The target is a protein from a Gemmatimonadota bacterium that contains a class 1 helix-hairpin-helix DNA-binding motif, and the sequence used here may be just one of its domains.

Target sequence: MQSSTTPRPNALRETARRAAQLARPLLPGERVDLDHADVSEITRLPRIGPALAQRIVAWRSEHGPFGTLARLDSVPGVGAKLLDAIRPFVVQP

The binder is an antibody Fv with a heavy chain (HC) and a light chain (LC), starting as: VH: QVQLVESGGGVVQPGRSLRLSCAASGFTFSDSQMHWVRQAPGKGLEWVALIRSVSGLKYYSDSVKGRFTISRDNSKNTLYLQLKSLRPDDTAVYYCVGAFDDDLGDVLEHWGQGTLVTVSS VL: DIQMTQSPSSLSASIGDRVTITCRASRHIENMLNWYQHKPGRAPKLLIYEASNLKAGVPSRFSGSGSGTDFTFTISSLQPEDFATYYCQQEYSSRYAFGGGTKVDIK

The predicted pose of the binder on its target:
Amino acid sequence: MQSSTTPRPNALRETARRAAQLARPLLPGERVDLDHADVSEITRLPRIGPALAQRIVAWRSEHGPFGTLARLDSVPGVGAKLLDAIRPFVVQP
Amino acid sequence: QVQLVESGGGVVQPGRSLRLSCAASGFTFSDSQMHWVRQAPGKGLEWVALIRSVSGLKYYSDSVKGRFTISRDNSKNTLYLQLKSLRPDDTAVYYCVGAFDDDLGDVLEHWGQGTLVTVSS
Amino acid sequence: DIQMTQSPSSLSASIGDRVTITCRASRHIENMLNWYQHKPGRAPKLLIYEASNLKAGVPSRFSGSGSGTDFTFTISSLQPEDFATYYCQQEYSSRYAFGGGTKVDIK
Repeated sequence: MQSSTTPRPNALRETARRAAQLARPLLPGERVDLDHADVSEITRLPRIGPALAQRIVAWRSEHGPFGTLARLDSVPGVGAKLLDAIRPFVVQP
Repeated sequence: QVQLVESGGGVVQPGRSLRLSCAASGFTFSDSQMHWVRQAPGKGLEWVALIRSVSGLKYYSDSVKGRFTISRDNSKNTLYLQLKSLRPDDTAVYYCVGAFDDDLGDVLEHWGQGTLVTVSS
Repeated sequence: DIQMTQSPSSLSASIGDRVTITCRASRHIENMLNWYQHKPGRAPKLLIYEASNLKAGVPSRFSGSGSGTDFTFTISSLQPEDFATYYCQQEYSSRYAFGGGTKVDIK
């Protein structure tokens, strides 16, 4: 008698599809919601790597939602020039 | 050439107030996160406060929270620190510090020469 | 708040000695730790940023290493002009903190 331990195909395909979608550059009109996006989604923004994206999520978890793009500069490594670069790609409240 | 010049220090009695100013030049002041750092006689460096460049959010050390206010006027390229309810242990040299550089992030790169505040009876 | 524990608080060394100073953070701070030199009567000077990057114009005898919580600053061959107090400083949180400092006296 043999038991199966393989994961369900649907869950694996959805995970792979999500990863492939998040690995690509942002298209015109795509926007990231900094108050809800996860690390993978935030990392798609220009000039934001995985470490900075993790800091953004950690800051939001500790201090609550940003509410405005300007407040993102409270995260270490975020300054005026980075905010200008990402502004076209983020959801404004 | 980056310059940060503090002024407004002096000798005051406990419980009194002072306003420190820092005139900035040689860089885009409005893009810079600005800080105050102090050093009491015989002691180490103590971070006091910061103000963010875009959001304008302010953060304070526990030792000064509720008594000191950091502010800035970008049209005058000037940073301020309002010191209220001064205590003898606020006696220190106060440094104006600019954290400006896209490649260095929030690093405290540019320092003024400091202004002395002495709080004594 | 993030506490920075710097050691030793002071040391005496001879010209040419290798000097090592350590700094420990109470929380993981990535590589977001800087090192400063402070001489009496002068403003503090940034030497090393982001744990290991030597600031332009700083002599190569200065170096830094580490990440996470444990960091090391080294002067490979102490020179007379290195008499100063050295500070580590974290920029990971919105409430910055310096280590207590290490006074380096030349014998």

The site centres on a target loop, Val75 to Gly79, flanked by helices bearing Ala70, Arg71, Asp73 and Ser74 on one side and Ala80, Lys81 and Leu83 on the other, with Arg55 nearby. Binder residues are marked HC or LC and numbered sequentially along each chain, and unmarked residues are the target's. All structures and outcomes here are computed, and no design has been made or measured. Each round is compared with the baseline, the best design so far.

Q: What is the effect of HC Leu57→Asp + LC Met32→Asp?

A: The pair is predicted to be deleterious. In the baseline, HC Leu57 rests against Arg71, and LC Met32 against Arg55 and Pro76. The variant has no reliable placement on the target. Short carboxylates may be poor replacements for nonpolar packing, even beside arginines.

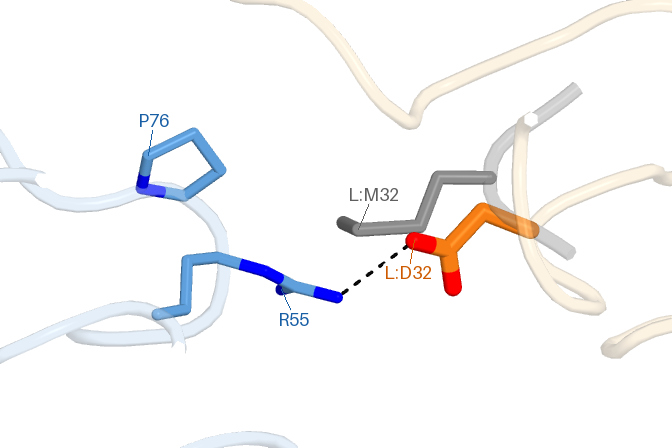
LC Met32→Asp beside Arg55 and Pro76, with the old side chain gray, the new one orange and the target's residues blue. The close-ups each come from a single predicted structure, whose polar contacts are dashed; the text counts only contacts that most of the models share.

Q: How does HC Arg52→Lys + LC Glu91→Ser fare?

A: It is a better predicted binder and becomes the baseline. In CDR-H2, lysine keeps arginine's packing on Asp73 and Ser74 and its hydrogen bond to the Asp73 backbone, but not the bond to the Ser74 backbone. HC Tyr59 also loses its bond to Ser74. LC 91 only grazes Pro76 either way. These contacts do not explain the gain.

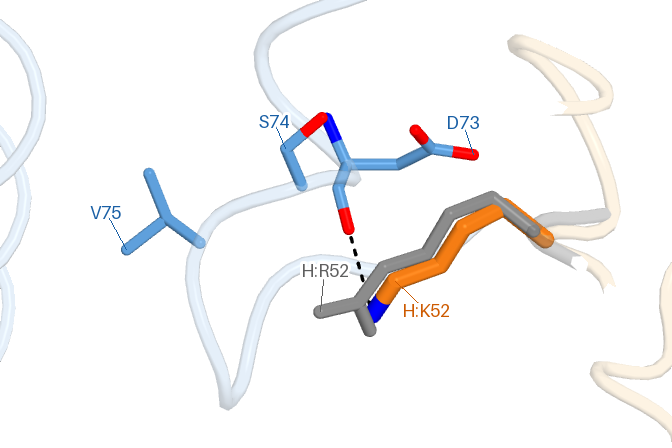
HC Arg52→Lys with Asp73, Ser74 and Val75.

Q: What does HC Asp31→Ser do?

A: It is predicted to be neutral, so the baseline stands. Packing on Ala80 fades to a light touch, while HC Asp103 gains a salt bridge with Arg47. This CDR-H1 position seems not to require an acid.

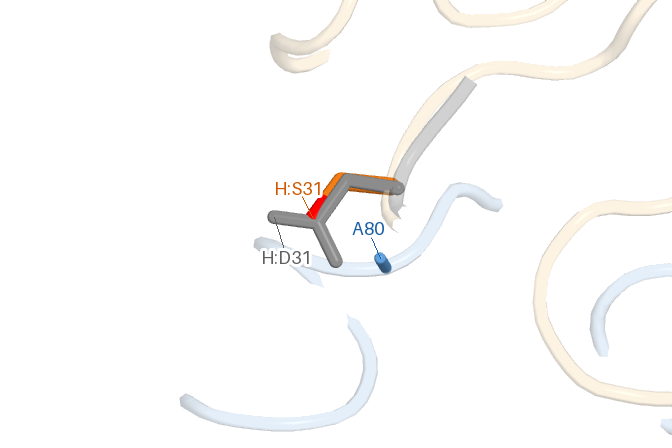
HC Asp31→Ser next to Ala80.

Q: What follows from HC Ser55→Phe + LC Ser91→Leu?

A: The pair is expected to hurt greatly, and no dependable pose emerges. HC Ser55 hydrogen-bonds to Asp73 through both backbone and side chain, whereas LC Ser91 merely brushes Pro76. Phenylalanine lacks the hydroxyl and adds bulk, a plausible cause, though the leucine may contribute.

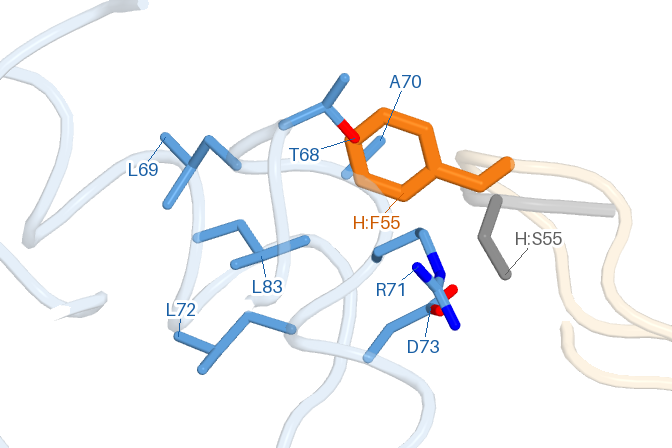
HC Ser55→Phe laid onto the earlier pose, near Ala70, Arg71 and Asp73.

Q: How does HC Asp106→Gln compare?

A: It is predicted to be tolerated, without displacing the baseline. The CDR-H3 aspartate lies against Pro76 and hydrogen-bonds to the Gly77 backbone. Glutamine only skims Val78 and Gly79, and HC Asp102 comes off Lys81. Those contacts appear dispensable here.

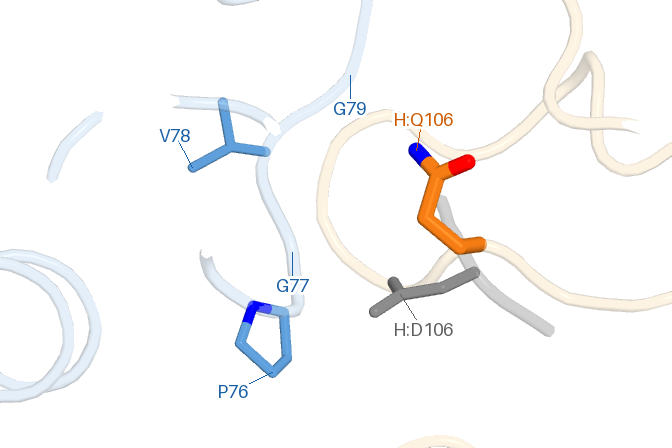
HC Asp106→Gln along Pro76, Gly77, Val78 and Gly79.

Q: What about HC Ser55→Ala + HC Asp102→Trp?

A: This is a far poorer predicted binder, with no trustworthy pose. Alanine removes the hydroxyl that bonds to Asp73, and tryptophan puts a large ring where an acid meets Lys81. Alanine adds no bulk, so the hydroxyl itself may matter, but the tryptophan could also be responsible.

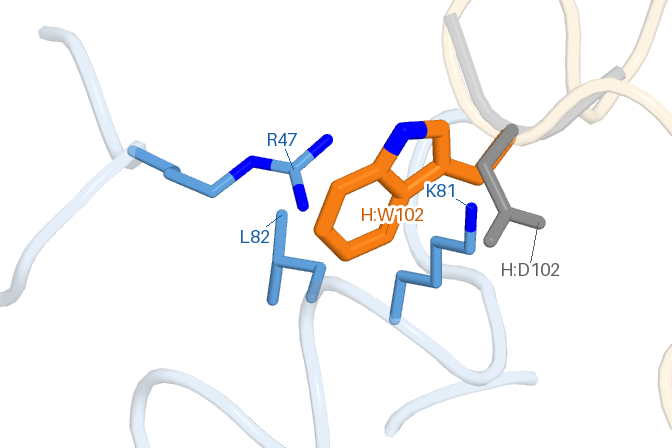
HC Asp102→Trp laid onto the earlier pose, with Arg47, Lys81 and Leu82.

Q: Does HC Tyr59→Phe change anything?

A: The substitution is predicted to be neutral and is not kept. Tyrosine makes only glancing contact with Ser74 in this baseline, and phenylalanine makes no lasting contact, so the hydroxyl seems to contribute little.

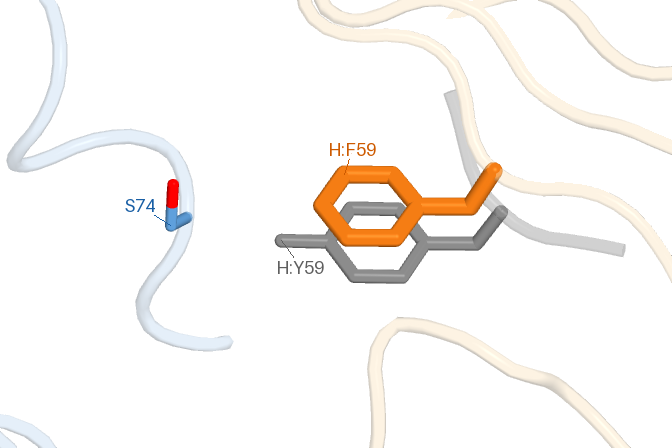
HC Tyr59→Phe near Ser74.

Q: What is the result of HC Ser55→Arg + LC Tyr92→Trp?

A: It is computed to be unfavorable. The arginine replaces serine's side-chain hydrogen bond to Asp73 with a salt bridge, bonds to Ser74 and the Ala70 backbone, and lies against Arg71. The tryptophan packs on Arg55, where tyrosine only grazed Pro76.

However, HC Val54 loses its Ala70 packing and its backbone bond to Asp73, and LC Glu30 loses its salt bridge with Arg55. The larger side chains may gain contacts at their neighbours' expense.

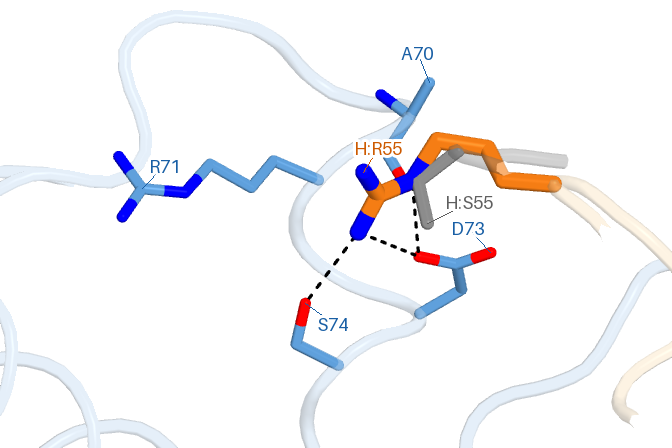
HC Ser55→Arg among Ala70, Arg71, Asp73 and Ser74.

Q: What happens with HC Gly105→Pro?

A: This substitution is predicted to be beneficial and joins the baseline. Glycine has no persistent target contact, whereas proline packs along Gly77, Val78 and Gly79, and HC Tyr59 regains its bond to Ser74. The target's glycines leave backbone exposed, which probably suits a compact ring. Proline may also stiffen CDR-H3.

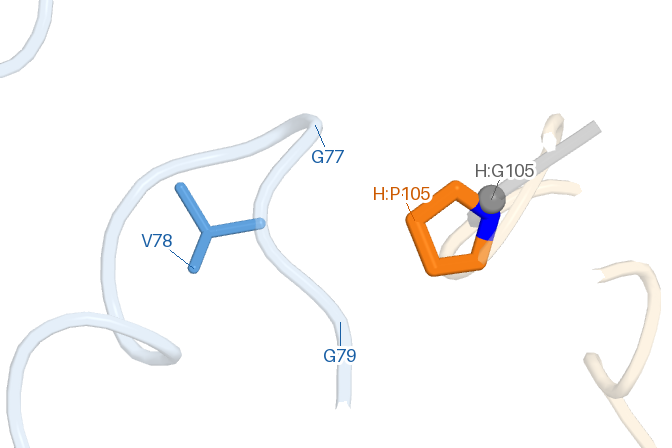
HC Gly105→Pro against Gly77, Val78 and Gly79.

Q: How does LC Tyr92→Leu fare?

A: It is predicted to be tolerated, and the baseline is unchanged. Leucine sits more firmly on Pro76 than tyrosine does, but LC Met32 leaves that proline, and HC Tyr59 and LC Ser94 lose their bonds to Ser74. Gains and losses may cancel.

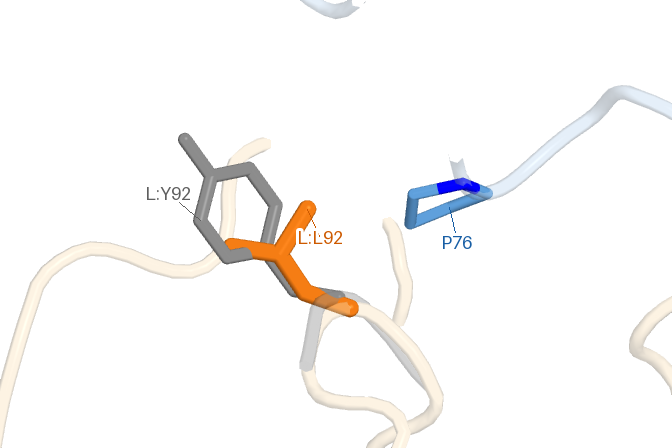
LC Tyr92→Leu beside Pro76.

Q: What does HC Asp101→Asn do?

A: It is computed to be neutral and is left behind. Neither side chain holds a contact with the target, so this CDR-H3 charge seems unimportant. LC Met32 loses its packing on Arg55 at no evident cost.

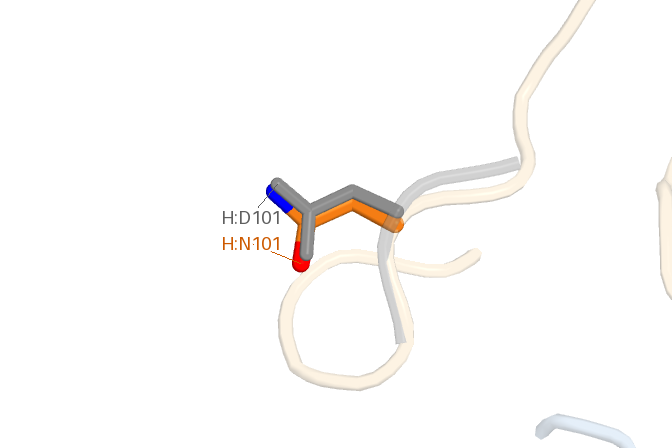
HC Asp101→Asn, with no target residue close enough to draw.

Q: What comes of HC Ser55→Gln + HC Pro105→Val?

A: The pair is predicted to be severely damaging. Glutamine bonds to Ser74 and the Ala70 backbone but gives up serine's side-chain bond to Asp73. Valine covers Gly77 but, unlike proline, not Val78 or Gly79. HC Lys52, HC Tyr59 and LC Ser94 also lose contacts with Ser74. Either substitution could account for the drop.

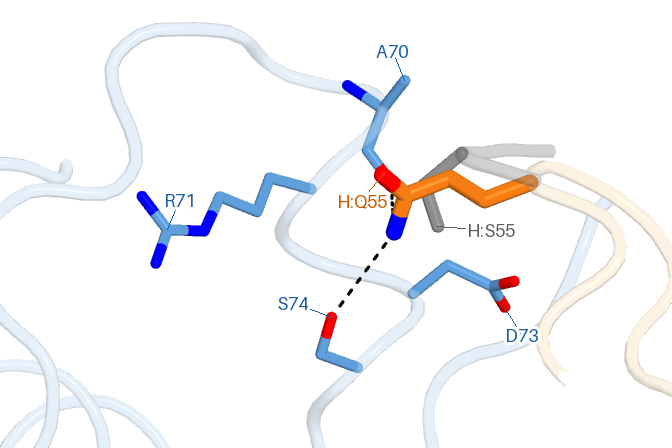
HC Ser55→Gln with Ala70, Arg71, Asp73 and Ser74.

Q: How does HC Lys52→His + HC Val54→Asn compare?

A: It is a much poorer predicted binder, and the pose shifts. Histidine keeps lysine's contacts with Asp73 and Ser74. Asparagine retains valine's packing on Ala70 and Leu83 but loses Ala80, while LC Met32 leaves Arg55 and LC Ser94 loses its bond to Ser74. A polar amide probably suits this nonpolar patch badly, though histidine also gives up lysine's dependable positive charge.

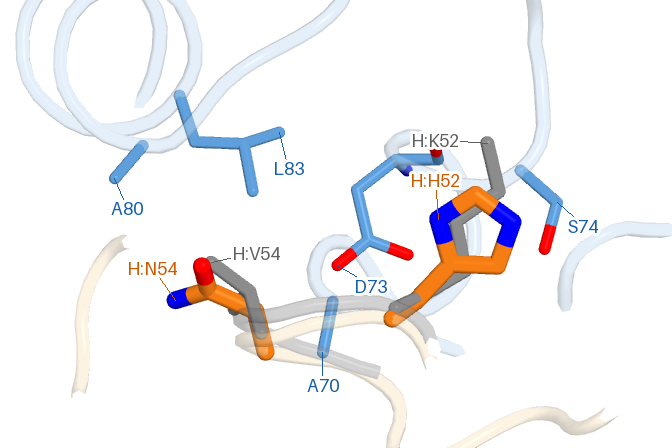
HC Lys52→His + HC Val54→Asn near Ala70, Asp73, Ser74, Ala80 and Leu83, with the old binder laid onto the new pose.

Q: What is the effect of HC Ser53→Thr + HC Asp106→Ser?

A: The combination is computed to be strongly unfavorable. HC 53 brushes Asp73 and Ala80 before and after. HC Ser106 keeps the Gly77 bond but loses the Pro76 packing, and HC Ser55 and HC Tyr59 lose contact with Ala70 and Ser74, respectively. These modest changes hardly explain so large a drop. Threonine's branch might disturb CDR-H2.

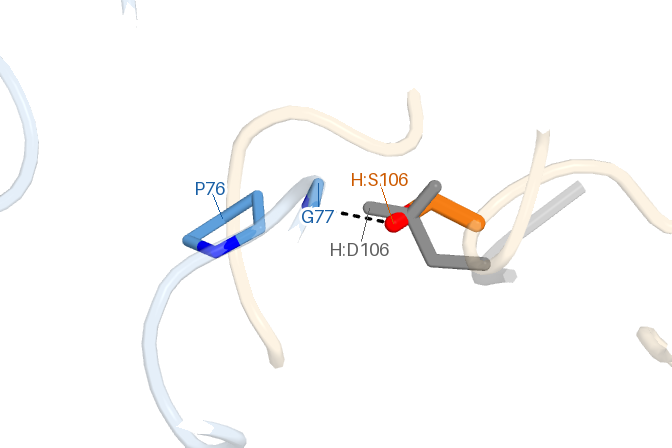
HC Asp106→Ser beside Pro76 and Gly77.

Q: What about HC Gln33→Ile + LC Ser94→Asn?

A: The pair is predicted to be advantageous and forms the new baseline. Isoleucine lightly touches Val78, where glutamine had no steady contact, and asparagine preserves serine's bond to the Ser74 backbone. HC Leu57 settles onto Ser74, while HC Ser55 leaves Ala70 and HC Tyr59 loses its Ser74 bond. Nonpolar surface near Val78 may help, but neither substitution can be credited alone.

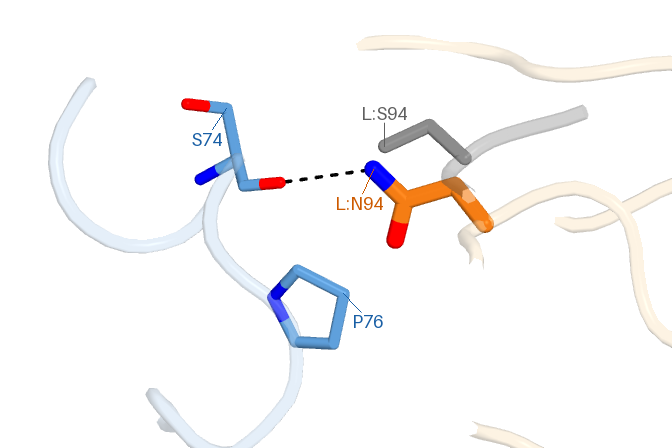
LC Ser94→Asn with Ser74 and Pro76.

Q: What follows from HC Asp31→Leu + HC Lys52→Gly?

A: It is expected to hurt badly, and the binder adopts a different pose. Leucine loses the aspartate's Ala80 packing and Lys81 salt bridge. Glycine abandons lysine's hold on Asp73 and only grazes Asp84. Since serine was tolerated at HC 31, the missing lysine is the likelier cause, though leucine is not tested alone.

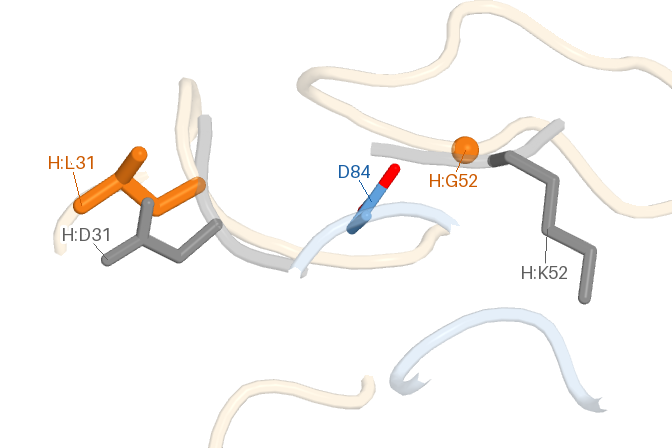
HC Asp31→Leu + HC Lys52→Gly with Asp84, the old binder laid onto the new pose.

Q: How does HC Ser53→Asp + HC Asp106→Ser fare?

A: The pair is predicted to be highly deleterious. Where serine lightly touched Asp73, the new aspartate brings a like charge close, and repulsion is likely. HC Ser106 again keeps the Gly77 bond and loses Pro76. It appears in both HC 53 variants, so it may share the blame, although glutamine was tolerated at HC 106.

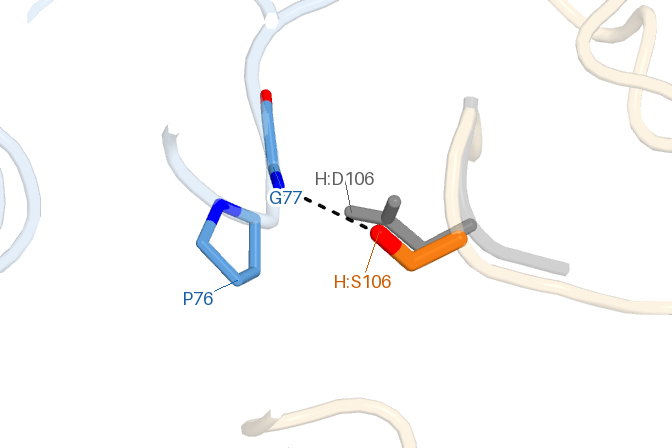
HC Asp106→Ser near Pro76 and Gly77.

The best design overall carries HC Gln33→Ile + HC Arg52→Lys + HC Gly105→Pro + LC Glu91→Ser + LC Ser94→Asn. It is a far better predicted binder than the start, with a confidently modelled interface.

Final sequence: VH: QVQLVESGGGVVQPGRSLRLSCAASGFTFSDSIMHWVRQAPGKGLEWVALIKSVSGLKYYSDSVKGRFTISRDNSKNTLYLQLKSLRPDDTAVYYCVGAFDDDLPDVLEHWGQGTLVTVSS VL: DIQMTQSPSSLSASIGDRVTITCRASRHIENMLNWYQHKPGRAPKLLIYEASNLKAGVPSRFSGSGSGTDFTFTISSLQPEDFATYYCQQSYSNRYAFGGGTKVDIK

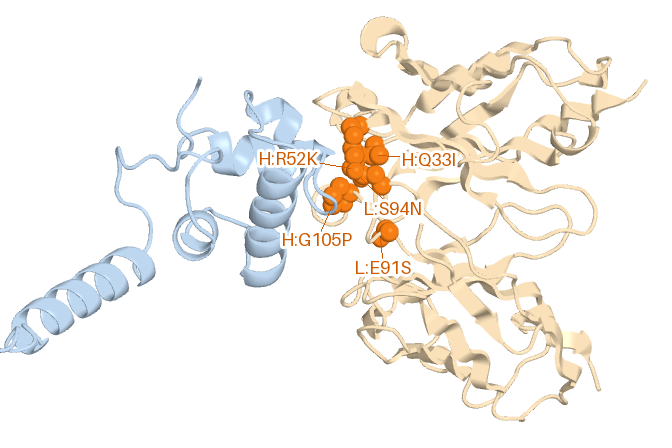
The final complex, with the target pale blue, the binder pale orange and the side chains that differ from the start as orange spheres.

Against this target, the predictions favor a CDR-H2 fitted closely around Asp73: lysine at HC 52 bonding to its backbone, a small hydroxyl at HC 55 bonding to its side chain, and nonpolar valine at HC 54 covering Ala70, Ala80 and Leu83. They also favor proline at HC 105 against Gly77 to Gly79, the only gain traced to a single substitution.

Around that core, the preferred design has LC Met32 on Arg55 and Pro76, HC Leu57 and LC Asn94 at Ser74, and HC Ile33 near Val78. Acids at HC 31, HC 103 and LC 30 pair with Lys81, Arg47 and Arg55, respectively. HC 31, HC 59, HC 101 and LC 92 show some latitude, and HC 106 accepts glutamine.

The predictions argue against replacing HC Ser55, stripping the side chain from HC 52, placing an acid beside Asp73, or making the nonpolar contacts polar. These cautions come from paired substitutions, so each remains an inference. Extra contacts from larger side chains do not by themselves make a better predicted binder.